User: The target is translation initiation factor IF-1 from Roseibacillus ishigakijimensis: MPTEPIVTTATVTSERDERTVSLALRNGKITLGHLAKASLSLRPLLTPGTRVQVEMTSFDFEKARIVKVLED

The starting binder is a nanobody: QVQLVETGGGLVQAGGSLRLSCAASGNISSIYLQGWFRQAPGKQRELVAAIFRSGRLRYADSVKGRFTISRDNTKGSVYLQMNSLKPEDTAVYYCAALEQPGYGDWERYWGRGTQVTVSS

Where does it sit?

Advisor: On a helical stretch of the target from Ala38 to Leu45, strand residues including Val67 to Leu70, and the acidic tail, Glu71 and Asp72. Numbering is sequential along each chain, not an antibody scheme. All structures and outcomes here are computed predictions, not measurements.

User: The binder's CDR3 Glu107 grazes target Ser41. If we change Glu107 to Ala, do we lose affinity?

Advisor: Yes, predicted affinity falls sharply, and no reliable pose emerges. So faint a contact doesn't explain the loss.

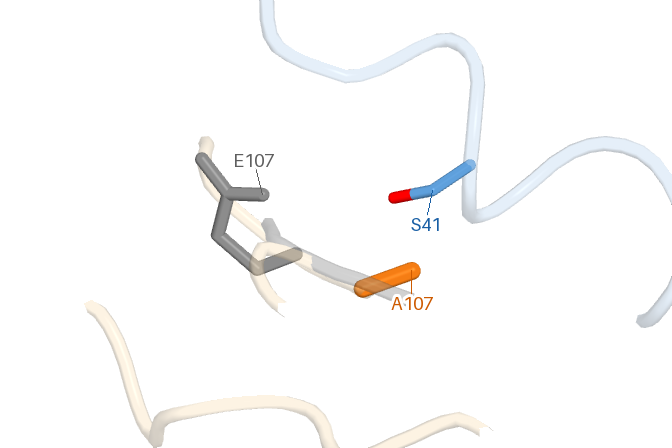
Glu107 to Ala beside target Ser41, with the old side chain gray, the new one orange and the target's residues blue. Throughout, dashed lines are the polar contacts of just the one model drawn; the text counts only contacts that most of the models share.

User: Is Gly104 to Ala together with Glu107 to Ala neutral for binding? In CDR3, Gly104's backbone hydrogen-bonds to target Ser39.

Advisor: No, it's predicted to be strongly beneficial, and this variant becomes the parent. Ala104 keeps that bond and adds packing against target Val67, while Ala107 still grazes Ser41. Since Ala107 alone hurts, Ala104 makes the difference in this pairing, perhaps by filling a gap or stiffening the loop.

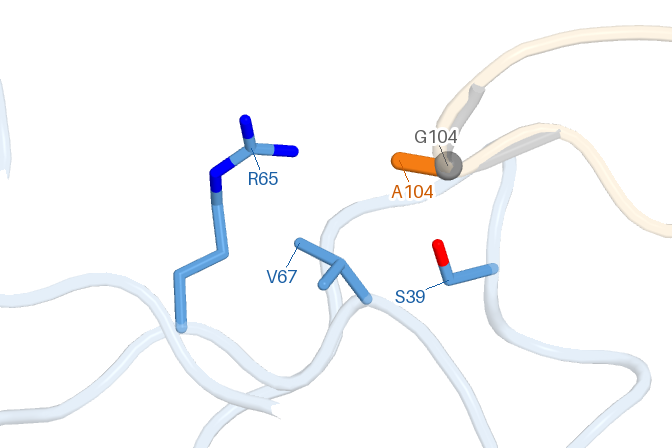
Gly104 to Ala, with target Ser39, Arg65 and Val67.

User: Does Tyr32 to Lys with Asp105 to Tyr lose or gain affinity? CDR1's Tyr32 lies against target Lys68 and hydrogen-bonds to Val69's backbone; CDR3's Asp105 brushes target Ala38.

Advisor: It loses heavily in the prediction, with no dependable pose. Lysine might be repelled by target Lys68, but either change could be responsible.

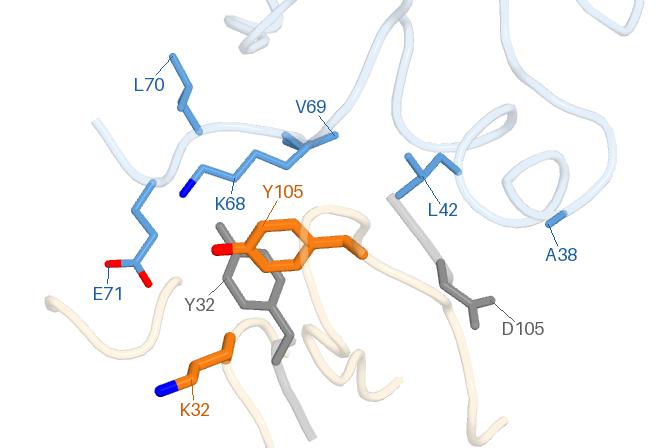
Tyr32 to Lys and Asp105 to Tyr, with target Ala38, Lys68 and Val69.

User: CDR2's Arg58 rests on target Thr50 and hydrogen-bonds to it. If we change Arg58 to Glu and Asp105 to Gln, does affinity drop?

Advisor: Yes, computed affinity drops steeply, and the binder's placement is uncertain. Glutamate near the target's acidic tail may be unfavorable, though the changes aren't separated.

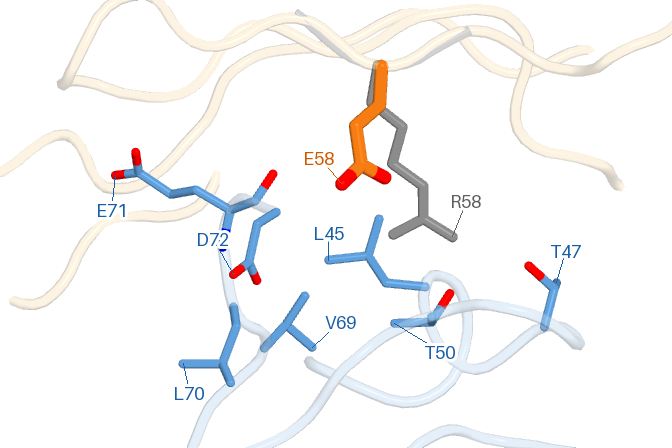
Arg58 to Glu, laid onto the parent's pose, with target Thr50, Glu71 and Asp72.

User: Is Phe52 to Tyr with Ser54 to Leu neutral? In CDR2, Phe52 contacts target Leu70 and Glu71, and Ser54 hydrogen-bonds to that glutamate.

Advisor: No, it's predicted to be very detrimental, leaving no clear pose. Leucine cannot make serine's side-chain bond, and tyrosine's hydroxyl may crowd the site; either could matter.

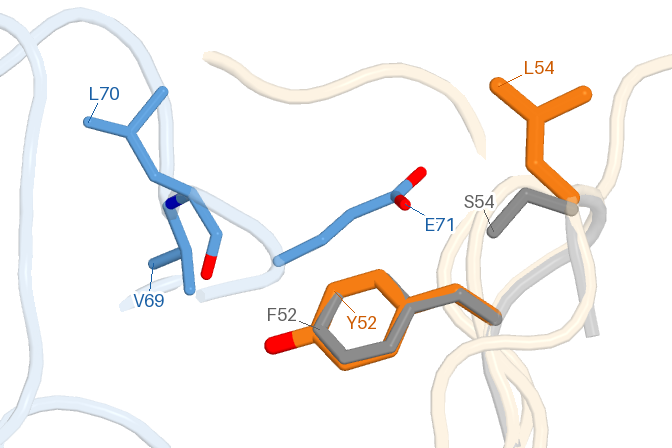
Phe52 to Tyr and Ser54 to Leu, with target Val69, Leu70 and Glu71.

User: Does Asp105 to Asn, at the light contact with target Ala38, lose or gain affinity?

Advisor: Neither, as modelled, so the parent stays. Asn105 touches Ala38 just as lightly, suggesting the charge matters little. Elsewhere, binder Leu33 loses its packing with target Leu45.

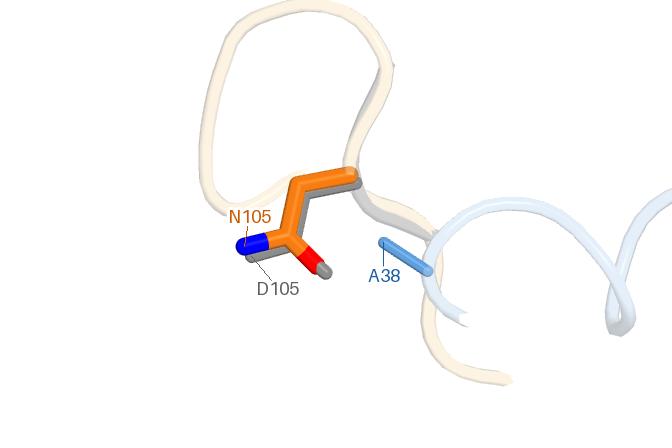
Asp105 to Asn beside target Ala38.

User: If we change Arg58 to His, replacing target Thr50's partner, do we lose affinity?

Advisor: Yes, expected affinity falls a long way, and the pose is unresolved. Histidine probably lacks the reach for arginine's hydrogen bonding.

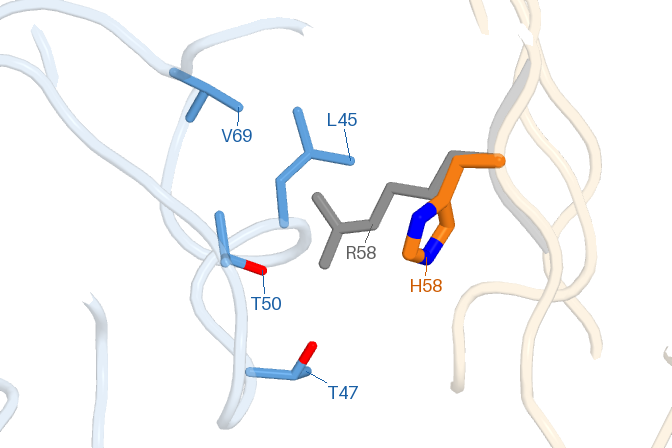
Arg58 to His, laid onto the parent's pose, with target Leu45, Thr47 and Thr50.

User: Is Tyr32 to Val with Ala104 to Gly neutral? The old side chains meet target Lys68 and Val67, respectively.

Advisor: No, it's computed to be highly detrimental, without a trustworthy pose. Both changes trim side chains that pack against the target's strand, so both may contribute.

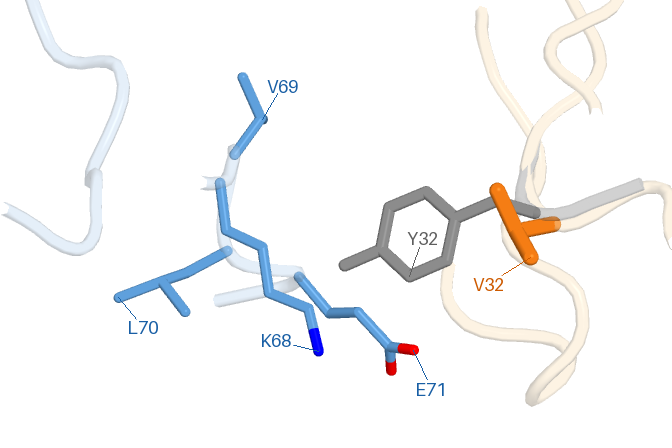
Tyr32 to Val, laid onto the parent's pose, with target Lys68 through Glu71.

User: Does Arg58 to Leu, at the contact with target Thr50, lose or gain affinity?

Advisor: It loses a great deal of predicted affinity, and no convincing pose appears. Leucine's side chain cannot hydrogen-bond, so hydrophobic bulk alone seems insufficient here.

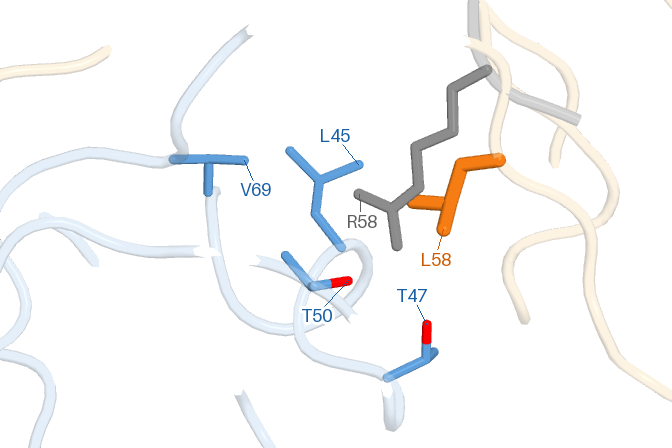
Arg58 to Leu, with target Leu45, Thr47 and Thr50.

User: CDR3's Arg108 sits against target Ser41 and Pro44, hydrogen-bonding to that serine through both backbone and side chain. If we change Arg108 to Met, do we lose affinity?

Advisor: No, we gain predicted affinity, and this becomes the parent. Met108 keeps the backbone bond and the Pro44 packing, though the other Ser41 contacts go, as does binder Trp106's backbone bond to that serine. An uncharged, flexible side chain may suit proline's nonpolar ring better.

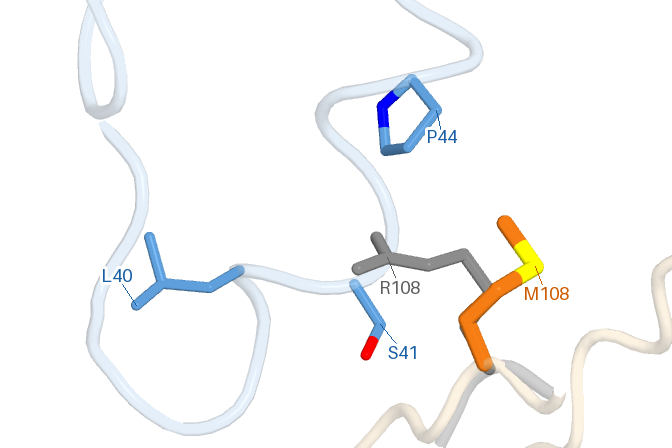
Arg108 to Met, with target Leu40, Ser41 and Pro44.

User: CDR3's Leu98 nestles against target Ser41 and Leu42. Is Leu98 to Thr neutral?

Advisor: No, modelled binding is far weaker, with no settled pose. Threonine is shorter and more polar, and probably covers this helical surface poorly.

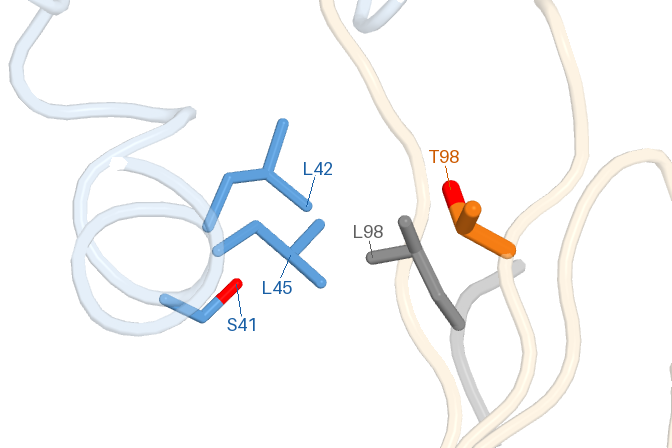
Leu98 to Thr, with target Ser41, Leu42 and Leu45.

User: Does Tyr32 to Pro, where the binder meets target Lys68 and Val69, lose or gain affinity?

Advisor: It loses predicted affinity. Pro32 makes no lasting target contact, although binder Trp106 regains its bond to target Ser41. The missing aromatic ring and hydroxyl likely explain the cost.

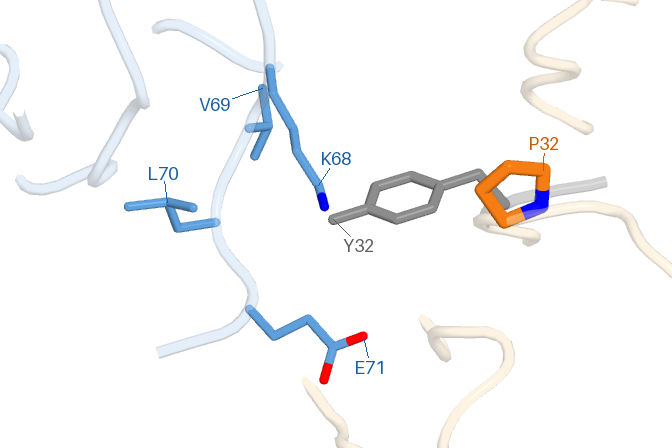
Tyr32 to Pro, with target Lys68 through Glu71.

User: CDR1's Leu33 touches target Leu45, near binder Leu98's patch on the helix. If we change Leu33 to Asn and Leu98 to Thr, does affinity fall?

Advisor: Yes, computed affinity falls greatly, and the pose is doubtful. Thr98 does that alone, so Asn33's effect is unknown.

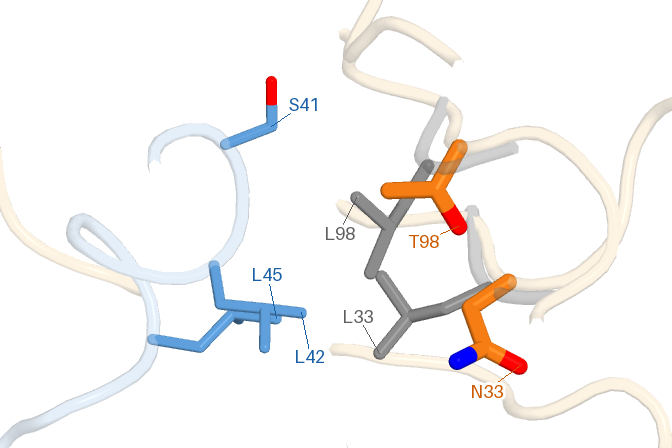
Leu33 to Asn and Leu98 to Thr, laid onto the parent's pose, with target Ser41, Leu42 and Leu45.

User: Is Tyr32 to Gly, at the contact with target Lys68 and Val69, neutral?

Advisor: No, it's predicted to be severely detrimental. Gly32 holds no stable contact and the binder shifts. Its Arg56 gains a salt bridge to target Asp72, and its Arg58 bonds to target Thr47 and Pro48's backbone. However, binder Leu47, Arg56 and Leu98 lose packing with target Leu45, Glu71 and Ser41, respectively. Tyrosine may help hold the whole binder in position.

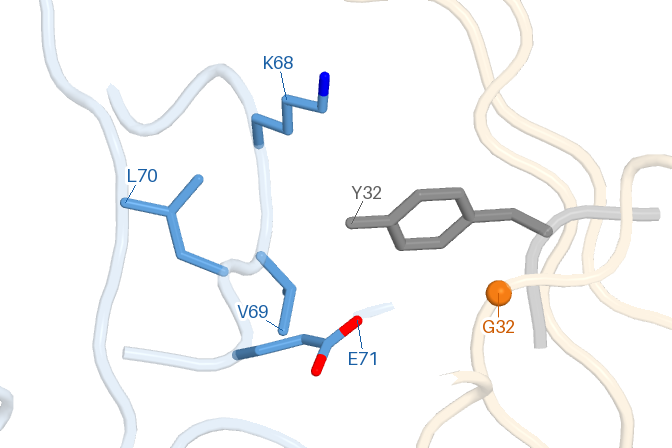
Tyr32 to Gly, with target Lys68 through Glu71.

User: Does Leu98 to Ser with Ala104 to Glu lose or gain affinity? The leucine meets target Ser41 and Leu42; the alanine meets target Ser39 and Val67.

Advisor: It loses heavily, as modelled, and cannot be placed reliably. Serine may leave a gap and glutamate may fit poorly against Val67, but their effects aren't separable.

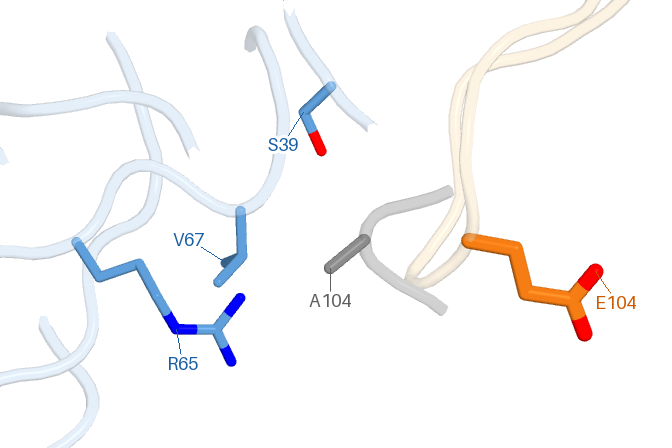
Ala104 to Glu, with target Ser39, Arg65 and Val67.

User: If we change Leu98 to Asn, against target Ser41 and Leu42, do we lose affinity?

Advisor: Yes, predicted affinity plunges, with no credible pose. Asparagine is roughly leucine's shape but polar, which suggests that hydrophobicity matters here.

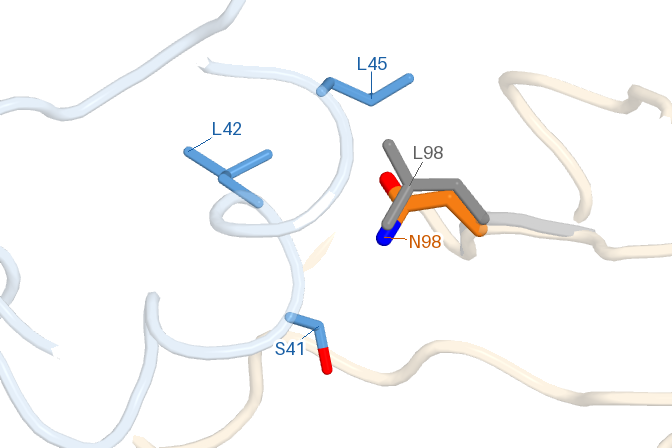
Leu98 to Asn, laid onto the parent's pose, with target Ser41, Leu42 and Leu45.

User: CDR2's Arg56 lies along target Glu71 and Asp72. Is Arg56 to Ser neutral?

Advisor: Yes, about neutral in the prediction, and the parent keeps arginine. Ser56 touches Glu71 and hydrogen-bonds to it, perhaps offsetting the lost Asp72 contact.

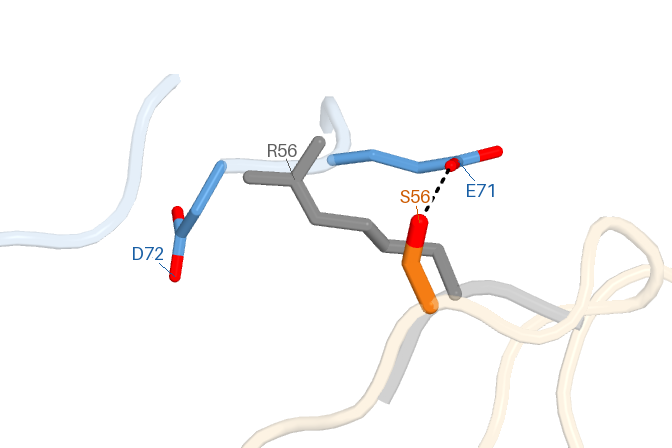
Arg56 to Ser, with target Glu71 and Asp72.

User: Does Asp105 to Val, where the binder skims target Ala38, lose or gain affinity?

Advisor: Neither gain nor loss is predicted, so it isn't carried forward. Val105 packs against Ala38, but this contact may be too peripheral to matter.

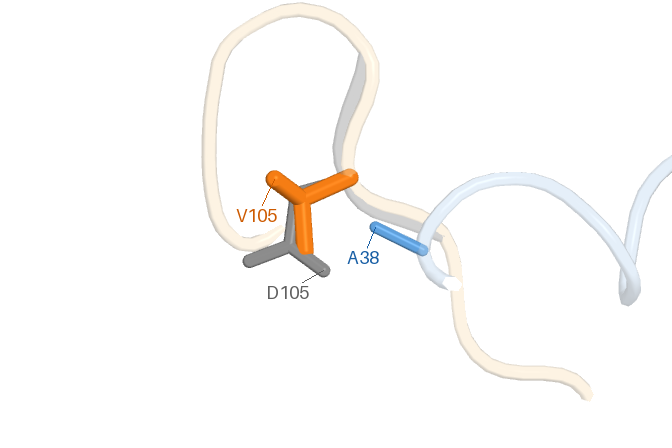
Asp105 to Val beside target Ala38.

User: In the current parent, Arg58 hydrogen-bonds to the backbone of target Leu70 and Glu71, and Tyr32 still meets target Lys68 and Val69. If we change Tyr32 to Leu and Arg58 to Trp, do we lose affinity?

Advisor: Yes, expected affinity is far lower, and the pose is uncertain. Both changes probably remove hydrogen bonds to the target's backbone, so neither can be singled out.

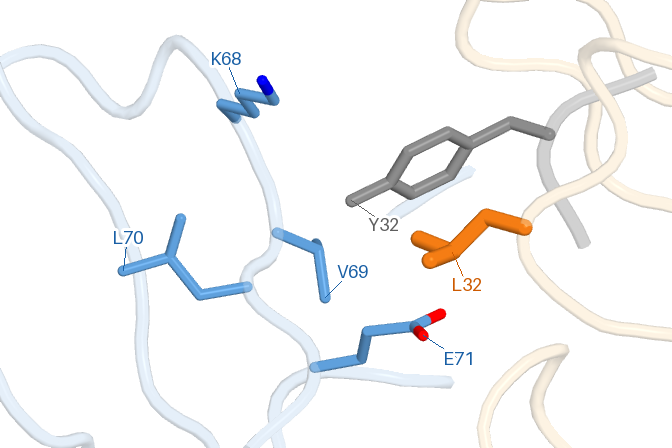
Tyr32 to Leu, with target Lys68 through Glu71.

User: Which design is best overall?

Advisor: The one carrying Gly104 to Ala, Glu107 to Ala and Arg108 to Met, predicted to bind far better than the start: QVQLVETGGGLVQAGGSLRLSCAASGNISSIYLQGWFRQAPGKQRELVAAIFRSGRLRYADSVKGRFTISRDNTKGSVYLQMNSLKPEDTAVYYCAALEQPGYADWAMYWGRGTQVTVSS

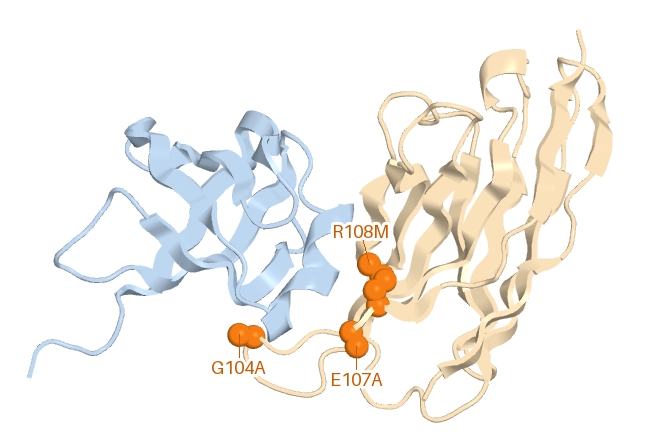
The final complex, with the target pale blue, the binder pale orange and side chains that differ from the start as orange spheres.

User: What does this target want from a binder?

Advisor: Along the target's helix, the predictions favor nonpolar side chains: binder Leu98 against Ser41 and Leu42, and binder Met108 against Pro44. The binder's Leu33 and framework Phe37, Leu47 and Trp110 also cover this surface, though none is tested alone.

Along the target's strand and tail, they favor binder Tyr32 and Arg58, long side chains able to hydrogen-bond to backbone, and a small Ala104, paired with Ala107, for packing against target Val67. Binder Phe52, Ser54, Tyr103 and Trp106 also make contacts, but their individual worth is untested.

Binder position 105 tolerates Asn or Val, and 56 tolerates Ser. The predictions argue against polar residues at 98, replacing Tyr32 or Arg58, combining Tyr52 with Leu54, and introducing Ala107 while 104 remains glycine.